The target is the Gnk2-homologous domain of cysteine-rich receptor-like protein kinase 46 from Arabidopsis thaliana. The site lies mostly on helices, where lysines and glutamates mix with hydrophobic side chains, and extends onto a neighbouring strand and loops.

Target sequence: VSHQDTKICASDKEKSAEFKGLVKEVTKSIVEAAPYSRGFSVAKMGIRDLTVYGLGVCWRTLNDELCKLCLADGALSVTSCLPSKEGFALNAGCYLRYSNYTF

The starting binder, an antibody Fv: VH: QVQLVQSGAEVKKPGASVKVSCKGSGYIEDFPIIHWVRQAPGQRLEWIGEIRFGNGKTRYNQKFKGRVTLTVDISASTAYMELSSLRSEDTAVYYCARFDFSVSSIDIWGQGTLVTVSS VL: DVVMTQSPLSLPVTPGEPASISCRSSQSLLDPIFGDDLNWYLQKPGQSPQLLIYGVSNRASGVPDRFSGSGSGTDFTLKISRVEAEDVGVYYCMQNGVSQHTFGQGTKVEIK

Here is the predicted structure of the unmutated complex.
Amino acid sequence: VSHQDTKICASDKEKSAEFKGLVKEVTKSIVEAAPYSRGFSVAKMGIRDLTVYGLGVCWRTLNDELCKLCLADGALSVTSCLPSKEGFALNAGCYLRYSNYTF
Amino acid sequence: QVQLVQSGAEVKKPGASVKVSCKGSGYIEDFPIIHWVRQAPGQRLEWIGEIRFGNGKTRYNQKFKGRVTLTVDISASTAYMELSSLRSEDTAVYYCARFDFSVSSIDIWGQGTLVTVSS
Amino acid sequence: DVVMTQSPLSLPVTPGEPASISCRSSQSLLDPIFGDDLNWYLQKPGQSPQLLIYGVSNRASGVPDRFSGSGSGTDFTLKISRVEAEDVGVYYCMQNGVSQHTFGQGTKVEIK
């Protein structure tokens, strides 16, 4: 149920002007890829000394279309975390996370 | 001043290949992703694909998949676009452009390279 | 593929007058993370395209405040509050939020 979805943002913030754009590209990559990679995708993208890491997982009960919709909604949820160094969303059926460090 | 400088105009016959270069000024870190876009005479701009300098990963417009190859030479700060099996409809100006994460958009464009395909 | 449709395709203007260009997408450009990814470019005669507006309404560096963008979903507008002679050229909208990047047909703005 969507009202039971969980979003958690780290308190620390990333100040680089490029951070939001990196998170955008990493989360887009995951949302596009995970449905067609058995519900799992990791991605990373960096510029200079800044790297953004992302992970997306869909439960096996979701078909490809539902997986994509669930992860897209998760990506929307973590938008309110920015510019937090880390954000993740646990939705009914999927999990999406970004950070500026490896996990 | 970040700039992208492309190779000169080319004339090719149908069936040949062309390789256009795009050299970035300054440090490689200022060009994290290079996009390629073309414009045939009187036609709209058309996205060809993108390549990441750091790892060489590419994404291609489906229309060109199989005929286009994007590569980079990190030490030369240069990106390349090769288009094979040329046809007369591939006659166009080919641009490279930098993606800027701070605005999430293509912002710096090369000067363009005219490729003419004629019998 | 997302089709971007501009209107008008030709826009003769008188200097000092306002101008408005419409761009419509065949699918919603909804990007729930960062808003609609709709950009505007100007290609002046003999030049490469240059970025005017990114993210629907944000002016790129050095772009005069007479340029403004608006819209959401499938309908977007670029406005020039007072056209100057240096504003002539072809204006393109571009979407970069749905799988691939696509451009509109272009709108040629010229002094009448």

HC and LC mark the binder's heavy and light chains, each numbered sequentially. All structures and changes in binding here come from computation, not experiment.

At the start, HC Phe101 lies across a target helix and the strand, while LC Pro32, Ile33 and Phe34 rest on the helices. Salt bridges join HC Asp30 to target Arg48 and LC Asp37 to target Lys24. Each round applies its swaps to the template, the best design so far.

## Round 1

HC p.Phe101Tyr / LC p.Ala60Phe leaves predicted binding about the same, so the template stays. In CDR-H3, tyrosine keeps the ring's contacts with target Glu18, Gly21, Leu22 and Glu25 but loses Met45 and Ile47. LC position 60 has no lasting contact either way.

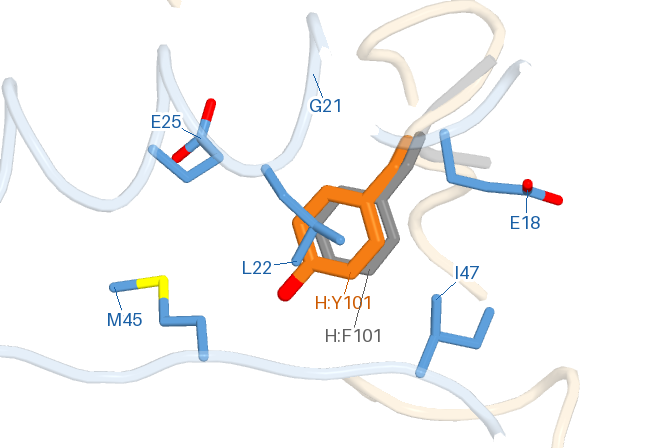
HC p.Phe101Tyr, with the old side chain gray, the new one orange, and target residues including Leu22, Met45 and Ile47 blue. Here and below, any dashes link polar atoms that lie close in one sampled model; the text goes by what most predictions agree on, which may be fewer bonds.

## Round 2

HC p.Ile33Thr / LC p.Ile33Leu is disfavored by the calculation. LC Ile33 sits against target Ala75 and Thr79, whereas HC Ile33 has no steady target partner. The variant cannot be placed reliably, so either swap could be responsible.

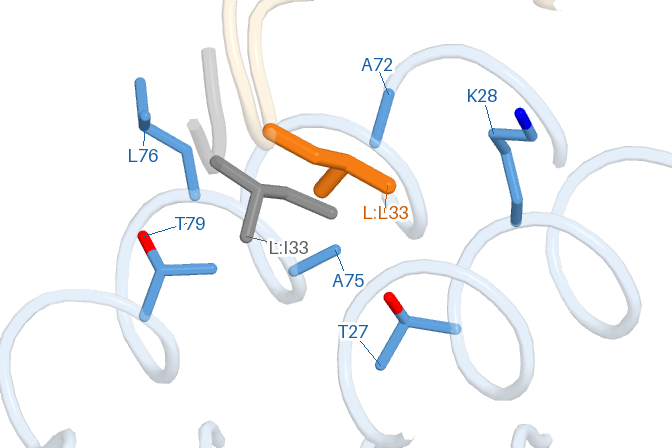
LC p.Ile33Leu near target Ala75, Leu76 and Thr79.

## Round 3

With HC p.Phe101Met / LC p.Ile33Val, predicted binding is weaker. A flexible chain replaces the ring over target Gly21 and Leu22, and valine shortens the side chain beside target Ala75. The pose is uncertain, but a flat ring may better cover the space that glycine leaves on a helix.

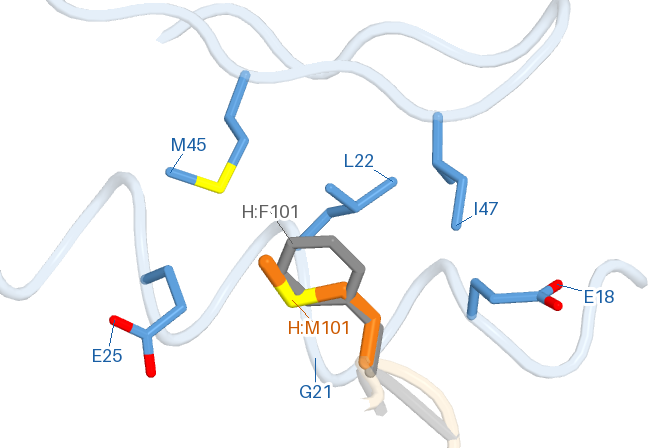
HC p.Phe101Met with target Gly21, Leu22 and Met45.

## Round 4

HC p.Ile33Val / HC p.Phe101Met / LC p.Asn96Ser / LC p.Ser99Met gives a predicted loss. The ring goes again, and CDR-L3 changes where LC Asn96 makes a backbone hydrogen bond to target Lys28 and LC Ser99 grazes target Glu32. No dependable structure emerges to separate these effects.

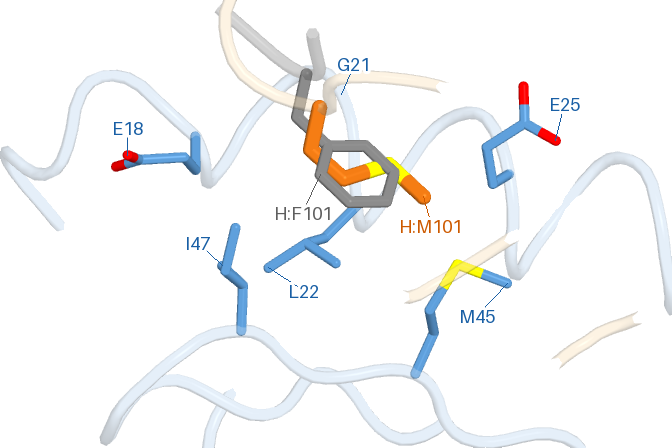
HC p.Phe101Met with target Glu18, Glu25 and Ile47.

## Round 5

The modelled interaction gets weaker with HC p.Arg59Glu / LC p.Phe34Leu. In the template, HC Arg59 just reaches target Glu32, and LC Phe34 lies against target Lys20, Lys24 and Leu82. An acid near Glu32 could be repelled, though the variant's placement is too doubtful to confirm it.

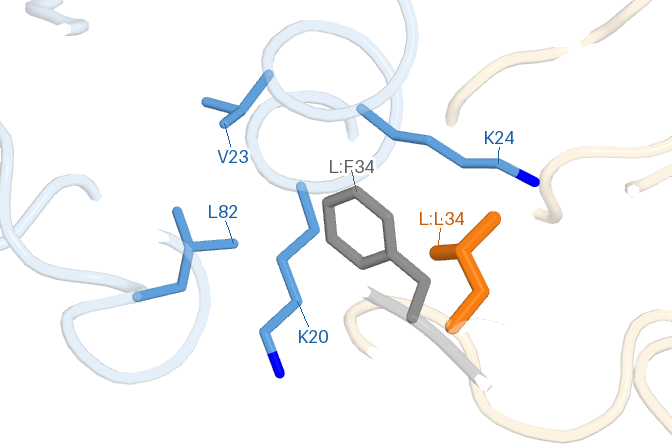
LC p.Phe34Leu beside target Lys20, Lys24 and Leu82.

## Round 6

HC p.Glu29Arg / LC p.Phe34Leu makes little difference to predicted binding and is not kept. HC residue 29 leaves target Arg48 and only brushes Ile47, LC Leu34 retains a faint contact with target Lys24, and HC Arg59 nears the like-charged target Lys28. Since the leucine is tolerated here, suspicion for round 5 falls more on HC Glu59.

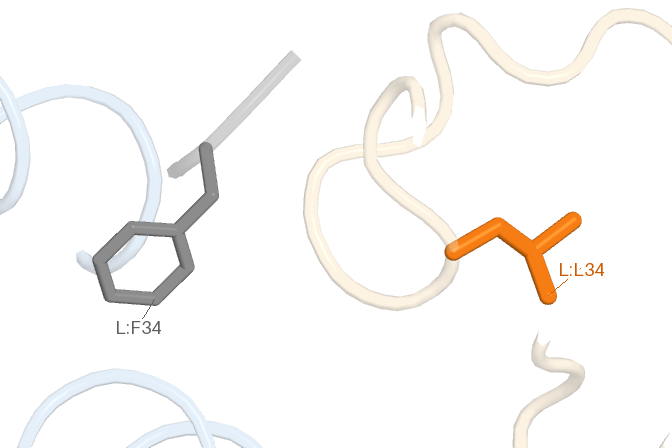
LC p.Phe34Leu, with the old binder laid onto the new pose and no target residue near enough to draw.

## Round 7

The calculation disfavors HC p.Phe99Asn / HC p.Phe101Arg. Both CDR-H3 rings lean on target Glu25 in the template, and their polar replacements yield no settled pose. Arginine might seem suited to the nearby glutamates, but charge apparently cannot make up for the rings' packing.

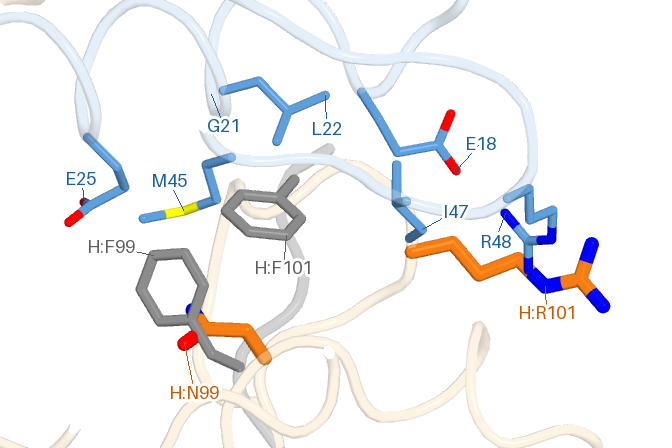
HC p.Phe99Asn / HC p.Phe101Arg laid onto the earlier pose, near target Glu18, Glu25 and Ile47.

## Round 8

Predicted binding is weaker after LC p.Asp31Gly / LC p.Asp37Leu. These swaps remove two CDR-L1 acids, one skimming target Lys24 and the other forming a salt bridge with it. Lost charge pairing is a likely cause, although the new arrangement is uncertain.

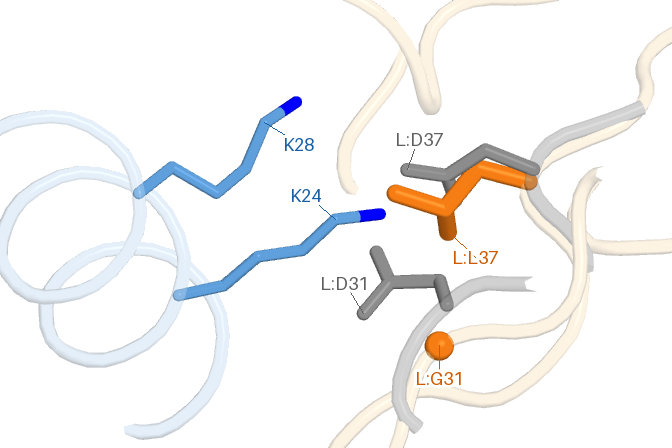
LC p.Asp31Gly / LC p.Asp37Leu laid onto the earlier pose, with target Lys24 and Lys28.

## Round 9

HC p.Phe101Thr / HC p.Ser104Glu brings a predicted loss. Threonine is probably too short to span the target's helix and strand, and glutamate adds bulk where serine lightly meets target Gly21 and Lys24. Neither new side chain can be located with confidence.

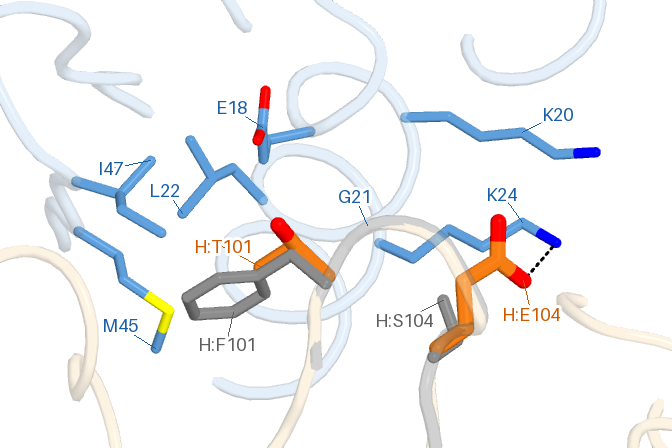
HC p.Phe101Thr / HC p.Ser104Glu near target Gly21, Leu22 and Lys24.

## Round 10

With HC p.Glu29Phe / HC p.Phe101Arg / HC p.Ser102Asp / LC p.Ser99Ala, the modelled interaction gets weaker. Besides removing the ring, the swaps alter the partners of target Arg48, Ala17 and, marginally, Glu32. The resulting complex is too uncertain to single out a cause.

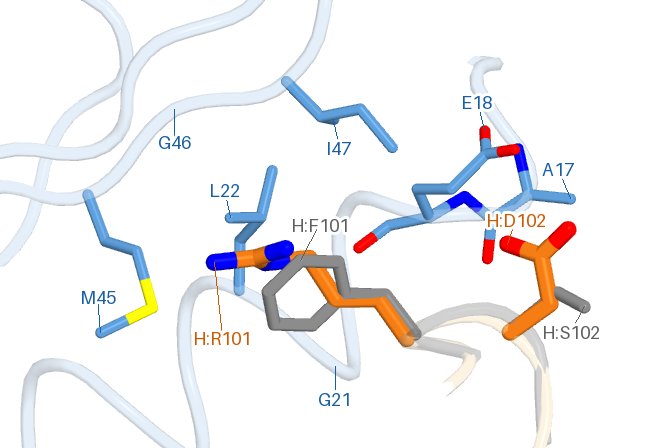
HC p.Phe101Arg / HC p.Ser102Asp laid onto the earlier pose, by target Ala17, Glu18 and Leu22.

## Round 11

HC p.Glu29Ala / HC p.Pro32Met / HC p.Phe99Lys / HC p.Ser102Lys is disfavored by the calculation. The original residues meet target Arg48, Ile47, Glu25 and Ala17, respectively. Replacing them together may disturb both CDR-H1 and CDR-H3, and no convincing pose results.

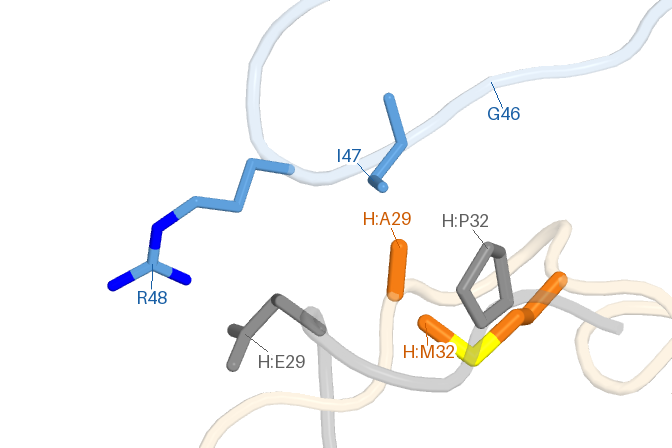
HC p.Glu29Ala / HC p.Pro32Met beside target Gly46, Ile47 and Arg48.

## Round 12

A predicted loss follows HC p.Glu29Gln / LC p.Gly97Asp. Glutamine removes a negative charge beside target Arg48, while aspartate replaces a glycine that grazes target Lys28. The new acid might have paired with that lysine, but there is no reliable structure to inspect.

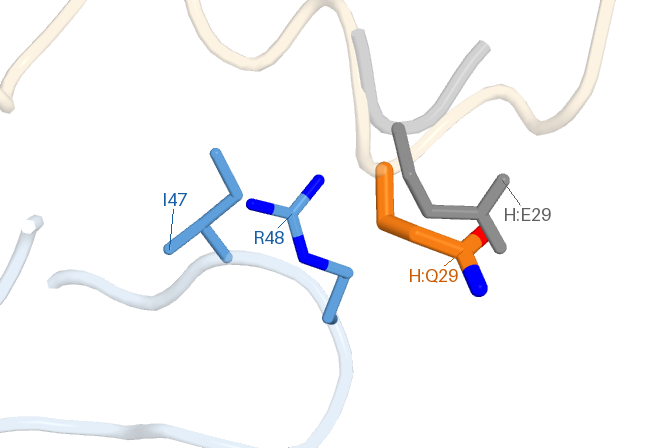
HC p.Glu29Gln with target Ile47 and Arg48.

## Round 13

LC p.Gly97Ala / LC p.Gln100Arg gives a predicted gain and becomes the template. LC residue 97 still only grazes target Lys28, and LC residue 100 has no steady target contact before or after. The contacts do not explain this result.

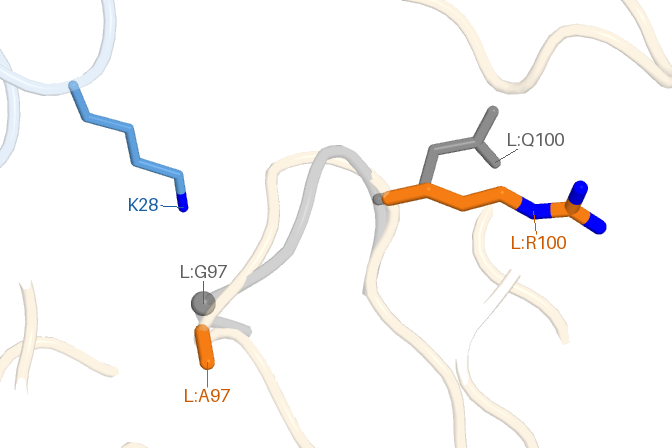
LC p.Gly97Ala / LC p.Gln100Arg with target Lys28.

## Round 14

Predicted binding is essentially unchanged by HC p.Phe101Tyr / LC p.Ile33Val, and the template stands. Tyrosine keeps all the ring's partners except target Met45, while LC residue 33 moves from target Ala75 to Leu76 and Thr79. Valine's acceptance here suggests that methionine is the problem in round 3.

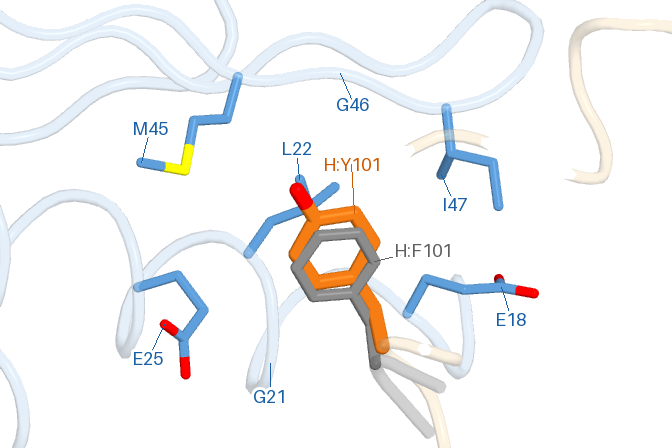
HC p.Phe101Tyr among target Gly21, Leu22, Met45 and Ile47.

## Round 15

HC p.Asp30Ile / HC p.Phe99Tyr / HC p.Phe101Met / LC p.Ser99Thr causes a large predicted loss. Isoleucine cannot keep the salt bridge to target Arg48, both CDR-H3 phenylalanines change, and threonine replaces a serine that now hydrogen-bonds to target Glu32. With no trustworthy pose, the blame cannot be divided.

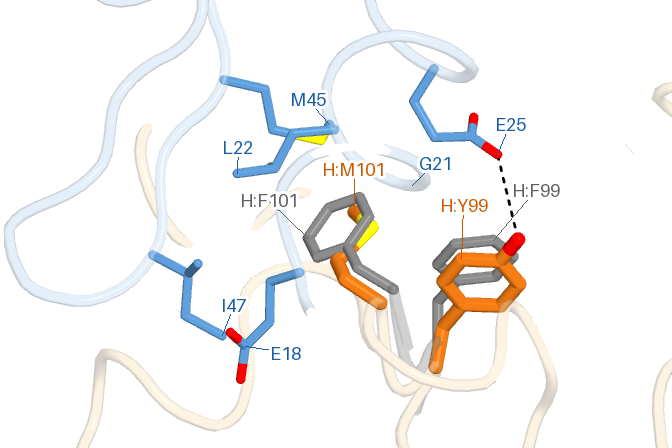
HC p.Phe99Tyr / HC p.Phe101Met near target Leu22, Glu25 and Met45.

## Round 16

With LC p.Leu29Tyr / LC p.Ala97Gly, predicted binding is much stronger, and this becomes the template. LC Leu29 has no steady target contact, but the longer tyrosine reaches target Leu69, a suitable hydrophobic partner for a ring. The restored glycine still brushes target Lys28.

The pose also shifts. LC Leu30 gains a backbone hydrogen bond to target Lys68, and LC Pro32 settles on target Ala72. Meanwhile, LC Asn96 loses its bond to target Lys28, and HC Glu50 approaches the like-charged target Glu25. The new CDR-L1 contacts plausibly outweigh these costs, though neither swap is tested alone.

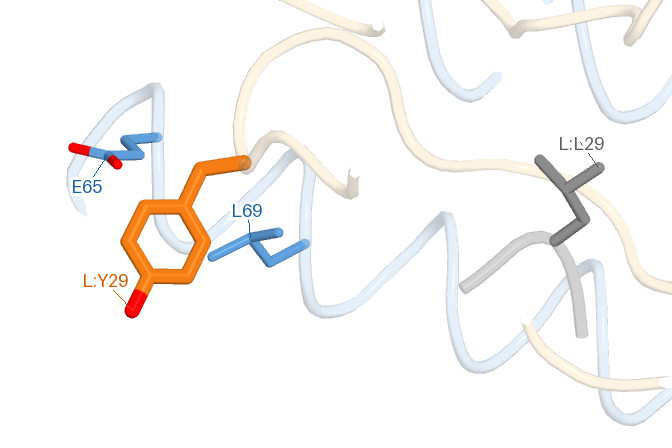
LC p.Leu29Tyr near target Glu65 and Leu69, with the old binder laid onto the new pose.

## Round 17

The modelled interaction gets far weaker with HC p.Phe101Lys / HC p.Ser102Met / HC p.Ser104Trp / LC p.Leu30Glu. Lysine replaces the ring, bulky residues replace serines close to target Ala17 and Gly21, and the backbone partner of target Lys68 turns acidic. Lost packing and crowding are plausible, but the pose is unresolved.

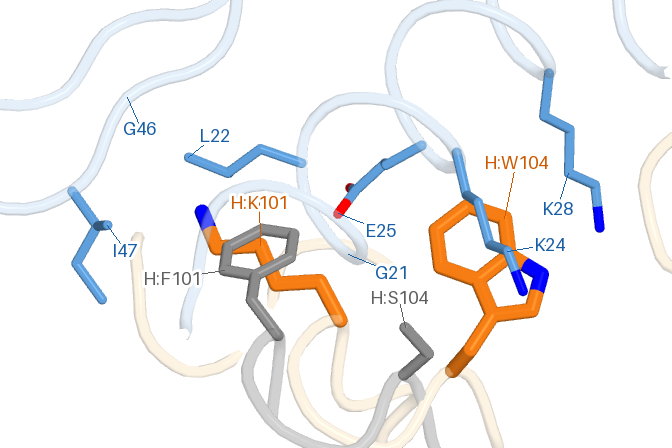
HC p.Phe101Lys / HC p.Ser104Trp by target Gly21, Lys24 and Glu25.

## Round 18

HC p.Phe31Tyr / HC p.Ser102Ala / LC p.Leu30Val / LC p.Pro32Tyr is favored by the calculation and carried forward. LC Val30 rests against target Lys68 and Leu69 in place of the backbone bond, and HC Ala102 keeps target Ala17. Neither new tyrosine has a steady target contact, so LC position 32 gives up target Ala72.

Nearby, LC Tyr29 adds target Ala72 and Asp73, and LC Ile33 takes over target Val31 from LC Val98. HC Glu50 no longer sits close to target Glu25, though LC Ser99 loses a hydrogen bond to target Lys68. Better seating of CDR-L1 may explain the result, but no single swap can be credited.

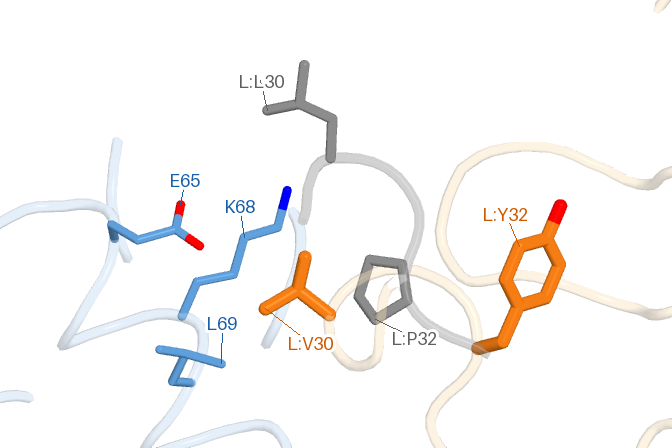
LC p.Leu30Val / LC p.Pro32Tyr near target Glu65, Lys68 and Leu69, with the old binder laid onto the new pose.

## What the target wants

Round 18 gives the best design overall, with a confidently modelled interface and much stronger predicted binding than the start. It carries HC p.Phe31Tyr / HC p.Ser102Ala / LC p.Leu29Tyr / LC p.Leu30Val / LC p.Pro32Tyr / LC p.Gln100Arg.

Final sequence: VH: QVQLVQSGAEVKKPGASVKVSCKGSGYIEDYPIIHWVRQAPGQRLEWIGEIRFGNGKTRYNQKFKGRVTLTVDISASTAYMELSSLRSEDTAVYYCARFDFAVSSIDIWGQGTLVTVSS VL: DVVMTQSPLSLPVTPGEPASISCRSSQSYVDYIFGDDLNWYLQKPGQSPQLLIYGVSNRASGVPDRFSGSGSGTDFTLKISRVEAEDVGVYYCMQNGVSRHTFGQGTKVEIK

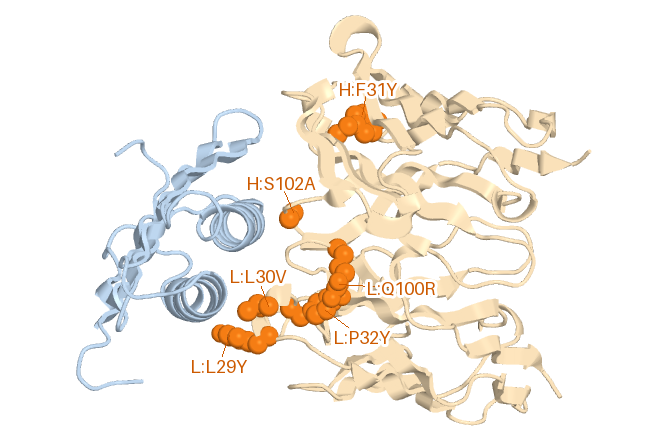
The final complex, with the target pale blue, the binder pale orange and side chains that differ from the start as orange spheres.

The predictions favor an aromatic ring, phenylalanine or tyrosine, at HC 101 over target Gly21 and Leu22, flanked by HC Phe99 and small residues at HC 102 and 104. They also favor hydrophobic coverage of the helix from target Lys68 to Thr79, supplied by LC Tyr29, Val30, Ile33 and Phe34.

Around that packing, the favored design matches charges: HC Asp30 with target Arg48, HC Arg59 with target Glu32, and LC Asp36 and Asp37 with the target's Lys20, Lys24 and Lys28 cluster.

Because swaps always come in groups, the warnings are inferences. The predictions disfavor designs that lose the ring at HC 101, put long or charged side chains at HC 102 or 104, make HC 59 acidic, or strip the salt-bridging acids at HC 30 and LC 37.